A tyrosine on a strand of the abasic site processing protein lay at the centre of this site, with three side chains of a starting nanobody gathered against it.

Target sequence: MCYHVGSPSKSELKNKLPKKKIYYPNENEIFHISGFTRPYLPVTLNKDSDSVIEARWKLIPGWVKNETEAGKYANTLNAEAESIFEKASYKNYILNNRGLLYVTGFYEPHKVVGKKESENYFIYAPKREIISLGILYSYFTDQETGETYPTFSVITTAANELLEEVHNEKKRMPLVIPEDSRDAWLFAQGKDEIKQLMIPYPMELNAHQVYRVTGDRTGNTNRPDIQKPWSGQTSLF

Starting nanobody: QVQLQESGGGLVQAGGSLRLSCAASGSLAGVIAMTWYRQAPGKQREWVATMIVDGSTIYASSVEGRFTLSRDNAKNTVYLQMNSLKPEDTAVYYCNLRQRFSKYWGQGTQVTVSS

Co-folded model of the target and the binder:
């Protein structure tokens, strides 16, 4: 399950997505952020496909009255591709409300036999190219304030070969959309076309162990060195 | 670069009806929602109703069943049909538009409901 990402800066988005208008305001790269903080992150939505805007992580279905009531529902940070057409939180959005979340990479836990704490791995594209994650979204209106904004879930699939080894306990990965399939994902028509694109990512990803992004005693995981290789190994002799 | 103009306010007897209009102009790509708020003298601005870009509508409980949103896409205009008006509906009504992360406000239109 994908809950932890790195997010590109506005300037990185402009450089890597030169044909899009960038309305996402954050000038600084985010090296790590948790979906549990419900951040605004850079997306392209199919209904505004020439733009990068912000949308908030954790899909809130449009029938939910306010954010307090949203807290009473099941976790919607991720949506499993295998059930997305049947689940009440997702079935009304997947056909018409698809998007892309732009990340610099994502973090997954690795379970080590005999250890209570999981190791953390950072997964990224070759040459540190921007990764596009497949999302679905809803427009949520908070009926206490009248605020309306897009909210999203990251779609997940079964793990590919790399992520079966890295995310070994759950064997899941986010839906990664290849660059040449971004338009196909955004503009797919009907269930069958959408399903054909919701597959484990078939191309190369890199991964290495990093210092933990959860339970860190310093409390600050959004720093440039959090993504650097780390082993946790101490010398025995 | 969005401008909003409300119209259709006025004085009406209790039980009567009014239709408010919110006309939008300028660059309208990326509009997410158009929302009516109202503010009575000495009170906080309160949410009334929202039309989302997909055409769905949501109403505050105080107006549900009495107020109806509709739109004319050719005119870039959202309408608030207000029926069975009560003195407590007296307020300045404001149109709000959400475009991506930006918000735009109209000048407001006065609705006065006399008993």
């Amino acid at each position: 399950m994908c809950y932890h990402v790195g997010s590109p800066s506005k300037s990185e988005l402009k450089n890597k997505l030169p044909k899009k208008k960038i309305y996402y305001p954050n000038e600084n790269e985010i090296f790590h952020i948790s979906g549990f903080t419900r951040p605004y992150l850079p997306v392209t939505l199919n209904k505004d496909s020439d733009s990068v805007i912000e949308a908030r992580w954790k899909l809130i279905p449009g029938w939910v009255k306010n954010e307090t009531e949203a807290g009473k529902y099941a976790n919607t940070l991720n949506a499993e591709a295998e059930s997305i057409f049947e689940k009440a939180s997702y079935k009304n959005y997947i056909l018409n409300n698809r998007g892309l979340l732009y990340v610099t990479g994502f973090y997954e836990p690795h379970k080590v036999v005999g250890k209570k704490e999981s190791e953390n791995y950072f997964i990224y594209a070759p040459k540190r190219e921007i990764i596009s994650l497949g999302i679905l979204y809803s427009y949520f209106t908070d009926q206490e304030t009248g605020e309306t904004y897009p909210t999203f879930s990251v779609i997940t699939t079964a793990a590919n070969e790399l992520l079966e080894e890295v995310h070994n306990e759950k064997k899941r990965m986010p839906l990664v959309i290849p660059e040449d399939s971004r338009d196909a994902w955004l503009f797919a028509q009907g269930k069958d076309e959408i399903k054909q694109l919701m597959i484990p990512y078939p191309m190369e990803l890199n991964a290495h162990q990093v210092y933990r992004v959860t339970g860190d005693r310093t409390g600050n995981t959004n720093r440039p060195d959090i993504q650097k290789p780390w082993s946790g190994q101490t010398s025995l002799f | 670069q969005v401008q909003l103009q409300e119209s259709g306010g006025g004085l009406v007897q209790a039980g009567g009806s009014l239709r408010l209009s919110c006309a939008a102009s300028g660059s309208l790509a990326g509009v997410i929602a158009m929302t009516w708020y109202r503010q009575a003298p000495g009170k906080q601005r309160e949410w009334v109703a929202t039309m989302i870009v997909d055409g769905s509508t949501i109403y505050a409980s105080s107006v549900e069943g009495r107020f109806t949103l509709s739109r004319d896409n050719a005119k870039n205009t959202v309408y608030l049909q207000m029926n069975s008006l009560k003195p407590e509906d007296t307020a300045v009504y404001y149109c709000n538009l959400r475009q991506r992360f930006s918000k735009y406000w109209g000048q407001g239109t006065q609705v006065t409901v006399s008993s």

Nothing was measured in a laboratory: every structure and every effect came from prediction. Numbering ran sequentially along each chain, not by an antibody scheme, and all replacements were in the binder.

That tyrosine, target Tyr139, met binder Ile32 in CDR1 and Ile52 and Val53 in CDR2. In CDR3, Arg98 and Lys103 paired with target Glu147, and Arg100 with target Asp48. Each variant was built on and compared with the reference, the best design so far.

Isoleucine 52 to methionine with phenylalanine 101 to tyrosine was predicted to be deleterious. Met52 still lay against target Tyr139, and Tyr101 in CDR3 extended its contact from target Glu54 to Tyr23, Tyr24 and Pro25. Binder Ile58 lost target Gln143, but the contacts offered no clear explanation.

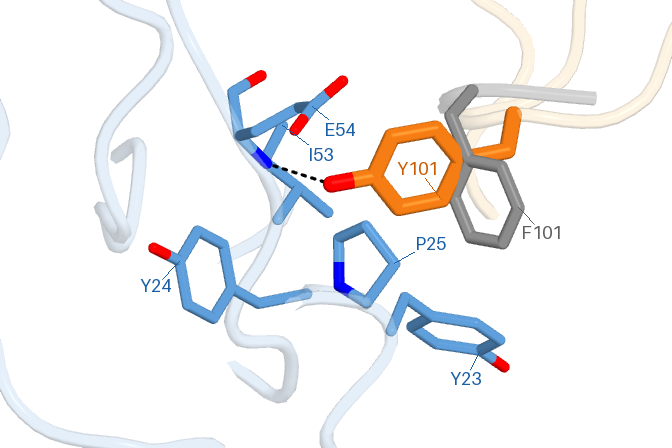
Phenylalanine 101 to tyrosine near target Tyr23, Pro25 and Glu54, with the old side chain gray, the new one orange and the target blue. Dashes in these pictures mark polar contacts in a single prediction; a bond that most other predictions lack is treated as absent in the text.

Arginine 100 to glutamate sent computed binding sharply down. The arginine's salt bridge to target Asp48 and hydrogen bonds to Tyr23 and Ser51 disappeared. Glutamate put a negative charge beside that aspartate, so repulsion was a likely cause.

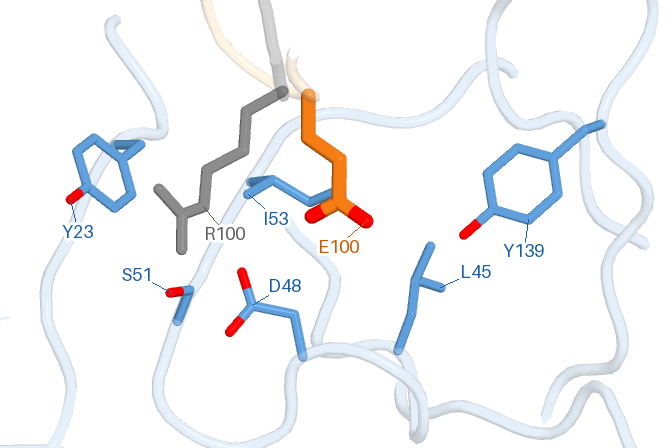
Arginine 100 to glutamate near target Asp48 and Ser51.

The variant with isoleucine 32 to leucine and lysine 103 to arginine was predicted to bind worse. Arg103 preserved the salt bridge to target Glu147, whereas the differently branched Leu32 only grazed target Tyr139. Looser packing was a plausible cause, though neither replacement was isolated.

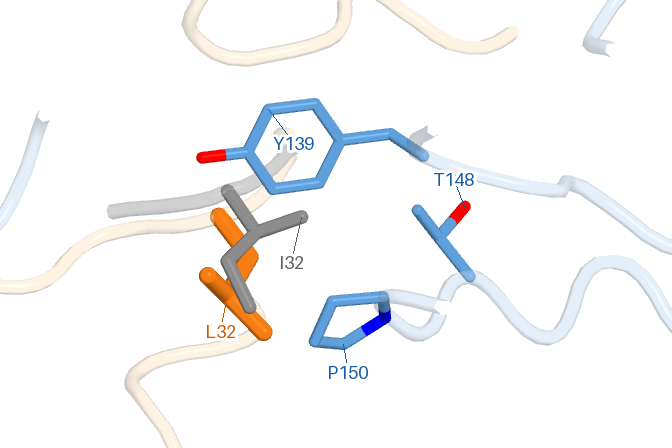
Isoleucine 32 to leucine near target Tyr139 and Pro150.

Alanine 29 to serine with arginine 98 to lysine was predicted to be beneficial, and both entered the reference. Position 29 in CDR1 made no stable contact before or after. Lys98 retained the salt bridge to target Glu147 and the hydrogen bond to the Thr148 backbone, and added packing against that threonine, which may have contributed.

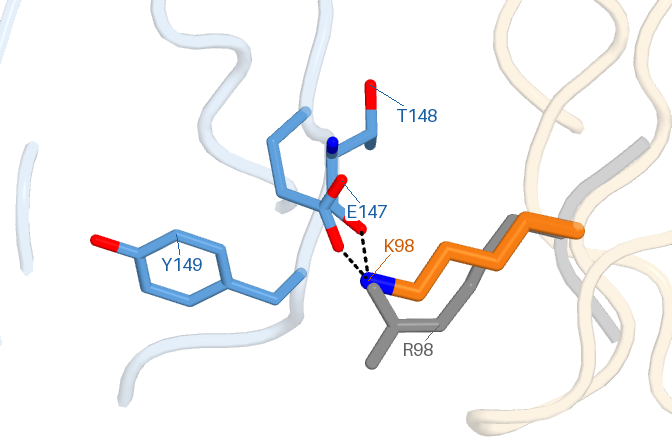
Arginine 98 to lysine near target Glu147 and Thr148.

Isoleucine 32 to valine with lysine 98 to alanine was expected to hurt. Val32 still reached target Tyr139 and Thr148, but Ala98, short and uncharged, lost the lysine's hold on target Glu147 and Thr148. That loss seemed the likelier cause.

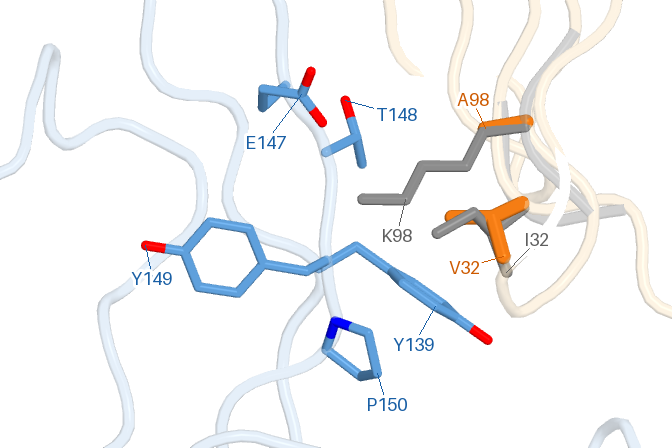
Isoleucine 32 to valine and lysine 98 to alanine near target Tyr139 and Glu147.

With arginine 100 to glycine, computed binding went up greatly, giving a new reference. Glycine gave up the salt bridge to target Asp48 and the hydrogen bonds to Tyr23 and Ser51. However, binder Ser29 now settled against target Tyr23 and formed hydrogen bonds with it, one through backbone. The bulky arginine had perhaps been keeping CDR1 from a better fit.

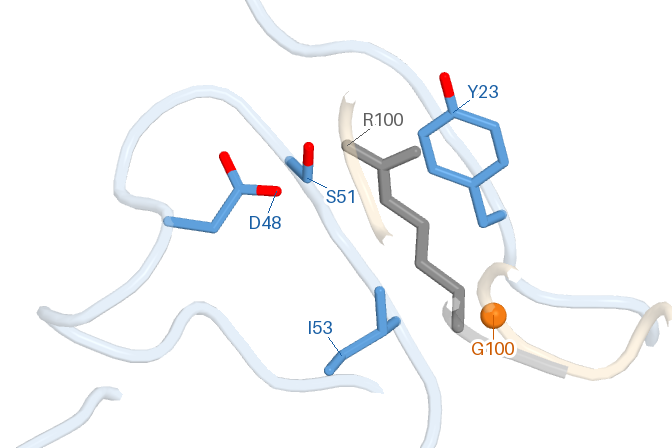
Arginine 100 to glycine near target Tyr23 and Asp48.

Valine 53 to proline with isoleucine 58 to asparagine, both in CDR2, was predicted to be neutral and was not retained. Proline took over valine's contact with target Tyr139, while Asn58 merely brushed target Thr141 and Gln143, where isoleucine had rested. Some packing elsewhere also vanished without evident cost.

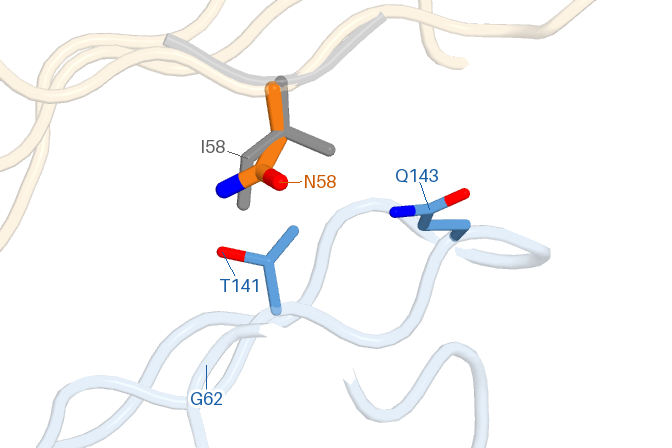
Isoleucine 58 to asparagine near target Thr141 and Gln143.

Combining threonine 50 to isoleucine with isoleucine 52 to tyrosine was predicted to be strongly deleterious. Both CDR2 residues engaged target Thr141, Ile50 by packing and Tyr52 by a new hydrogen bond. Yet binder Ser29 and Tyr37 lost hydrogen bonds to target Tyr23 and Thr145, respectively, and binder Ala33 left target Thr148. The added bulk may have displaced the surrounding interface.

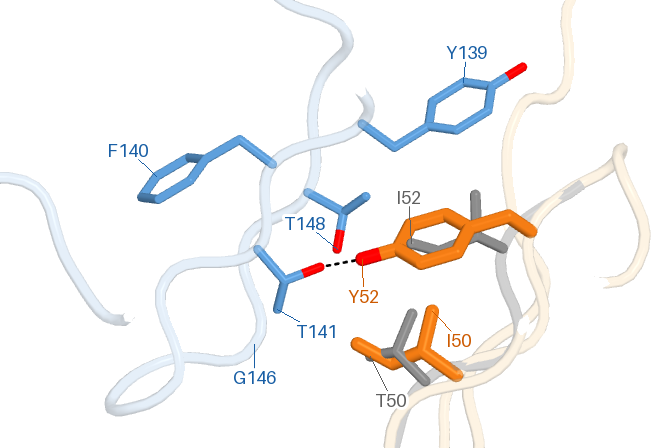
Threonine 50 to isoleucine and isoleucine 52 to tyrosine near target Tyr139 and Thr141.

Serine 29 to threonine with phenylalanine 101 to isoleucine left computed binding about level, and the reference stood. Threonine, which also carries a hydroxyl, preserved the bonds to target Tyr23. Ile101 gave up target Tyr23 and Tyr24 but kept Pro25 and Glu54, suggesting that the ring was dispensable.

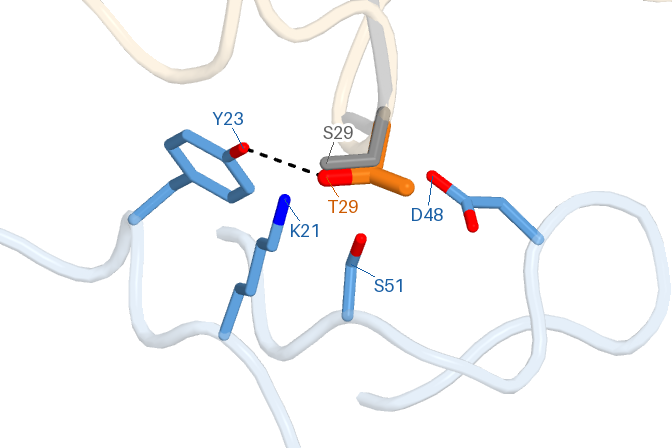
Serine 29 to threonine near target Tyr23.

On its own, isoleucine 58 to asparagine was expected to make little difference and was not kept. The amide formed hydrogen bonds to target Thr141 and Gln143, perhaps offsetting the packing lost at Gln143 and elsewhere.

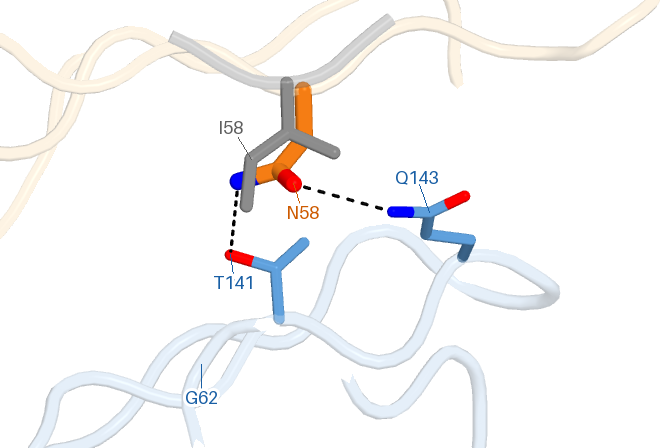
Isoleucine 58 to asparagine beside target Gly62, Thr141 and Gln143.

A variant carrying alanine 33 to proline and isoleucine 52 to tyrosine was predicted to bind far worse. Both original residues had rested on target Thr148. The variant could not be placed reliably on the target, so no new contacts could explain the drop.

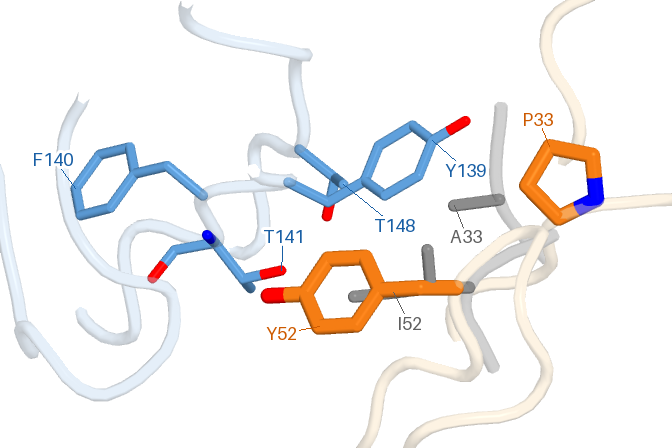
Alanine 33 to proline and isoleucine 52 to tyrosine, laid onto the reference pose near target Tyr139 and Thr148.

Together, isoleucine 52 to threonine, valine 53 to proline, isoleucine 58 to asparagine and phenylalanine 101 to valine were expected to help, and all were carried forward. Thr52 and Pro53 stayed on target Tyr139, Asn58 hydrogen-bonded to target Gln143, and the smaller Val101 retained target Pro25 and Glu54. Binder Asp54 gained a hydrogen bond to target Asn97. The earlier neutral results at 53 and 58 pointed toward 52 or 101, but no single replacement could be credited.

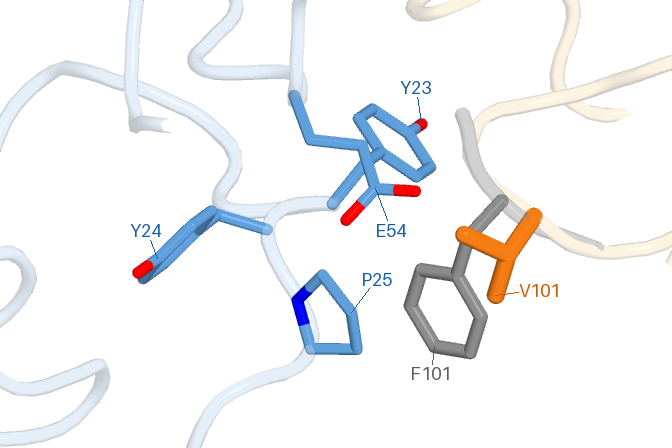
Phenylalanine 101 to valine near target Pro25 and Glu54.

Glycine 30 to arginine drove computed binding steeply down. This CDR1 glycine had made backbone hydrogen bonds with target Asp48 and Ser51. Arginine kept only the first and leaned on target Tyr23 and Ile53, while binder Ser29 lost that tyrosine entirely. The loop apparently had no room for a large side chain here.

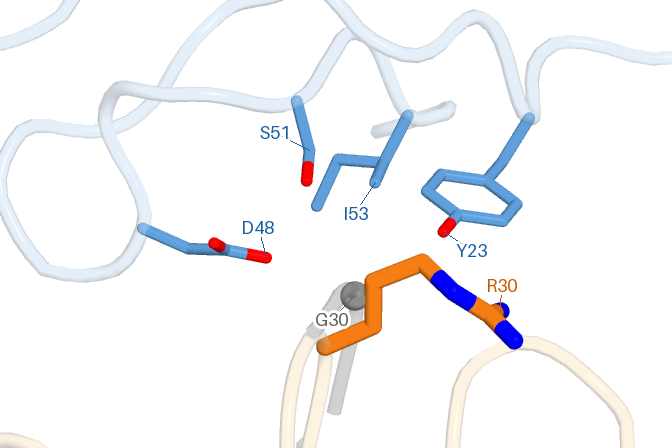
Glycine 30 to arginine near target Tyr23, Asp48 and Ser51.

Serine 29 to valine with asparagine 58 to threonine was expected to hurt badly. Val29, lacking a hydroxyl, came away from target Tyr23, and neighbouring binder Gly30 lost its backbone bonds. Thr58 no longer hydrogen-bonded to target Gln143. Since position 58 had tolerated loose contact before, disruption of CDR1 seemed the stronger explanation.

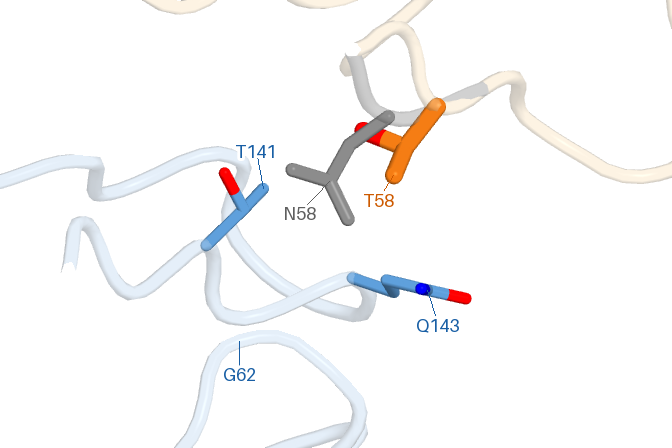
Asparagine 58 to threonine near target Thr141 and Gln143.

With serine 29 to leucine, glycine 30 to arginine, valine 31 to serine and isoleucine 32 to leucine, the nanobody was predicted to bind worse. Arg30 gained a salt bridge to target Asp48 and Ser31 a backbone hydrogen bond to target Tyr139. Meanwhile Leu29 left target Tyr23, and Leu32 left target Tyr139 and Thr148. The whole pose shifted, obscuring individual effects.

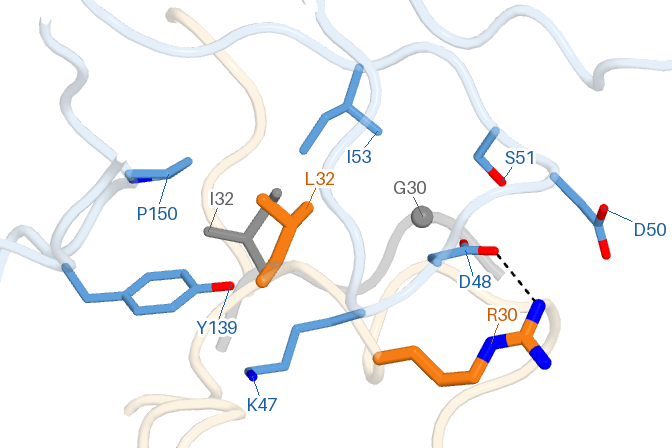
Glycine 30 to arginine and isoleucine 32 to leucine near target Asp48, Ile53 and Tyr139.

Valine 31 to histidine with threonine 52 to tyrosine was predicted to be highly deleterious. Val31 had only skimmed target Asp48, and Thr52 had lain against target Tyr139. No dependable pose emerged, so crowding by the larger rings remained a guess.

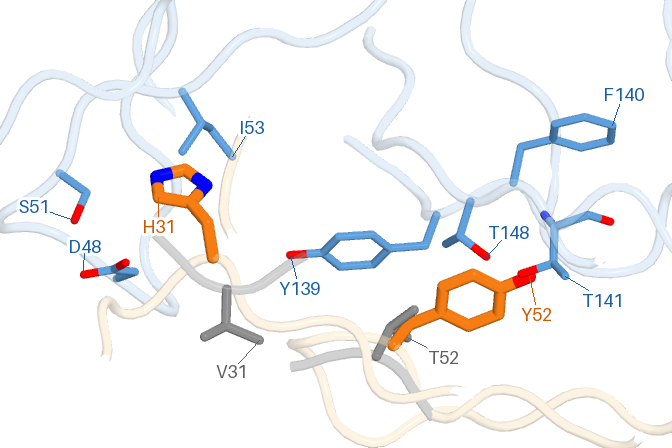
Valine 31 to histidine and threonine 52 to tyrosine, laid onto the reference pose near target Asp48 and Tyr139.

Isoleucine 32 to phenylalanine, threonine 52 to serine, proline 53 to leucine and aspartate 54 to glutamate together brought computed binding far down. Ser52 and Glu54 of the binder kept their partners, but Phe32 lost target Ile53 and Thr148, and Leu53 moved from target Tyr139 to Lys47. Binder Lys98 also lost its salt bridge. Extra bulk around the central tyrosine may have unsettled the wider interface.

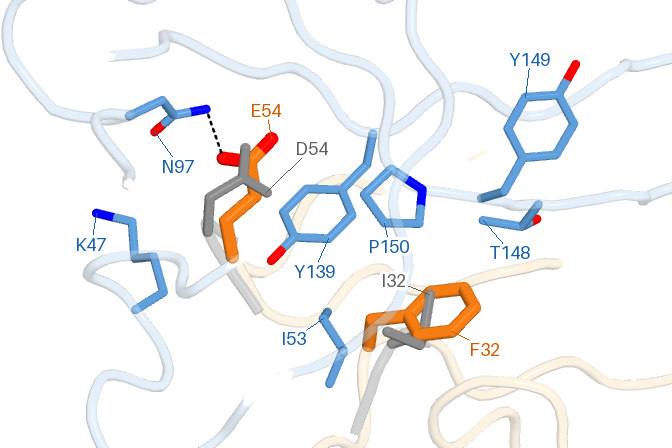
Isoleucine 32 to phenylalanine and aspartate 54 to glutamate near target Asn97 and Tyr139.

The best design overall, predicted to bind far better than the start and modelled with a confident interface, carried Ser29, Thr52, Pro53, Asn58, Lys98, Gly100 and Val101.

Final sequence: QVQLQESGGGLVQAGGSLRLSCAASGSLSGVIAMTWYRQAPGKQREWVATMTPDGSTNYASSVEGRFTLSRDNAKNTVYLQMNSLKPEDTAVYYCNLKQGVSKYWGQGTQVTVSS

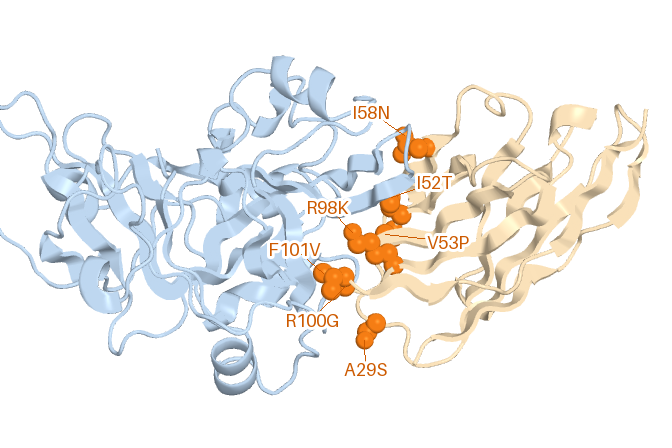
The final complex, with the target pale blue, the binder pale orange and side chains differing from the start as orange spheres.

The predictions favored a close approach of CDR1 to target Tyr23, Asp48 and Ser51, with serine or threonine at binder position 29 and glycine at 30 and 100. Around target Tyr139 and Thr148 they favored compact binder residues: Ile32, Ala33, Thr52 and proline or valine at 53. Positive charges at binder 98 and 103 suited target Glu147, while framework Tyr37 and Trp47, never varied, held the neighbouring target loop. Binder position 58 accepted isoleucine or asparagine, and 101 appeared to need only a modest hydrophobic side chain. The predictions argued against glutamate at 100 and arginine at 30 and, from combined replacements only, against tyrosine at 52, valine or leucine at 29, leucine or phenylalanine at 32, and loss of the charge at 98.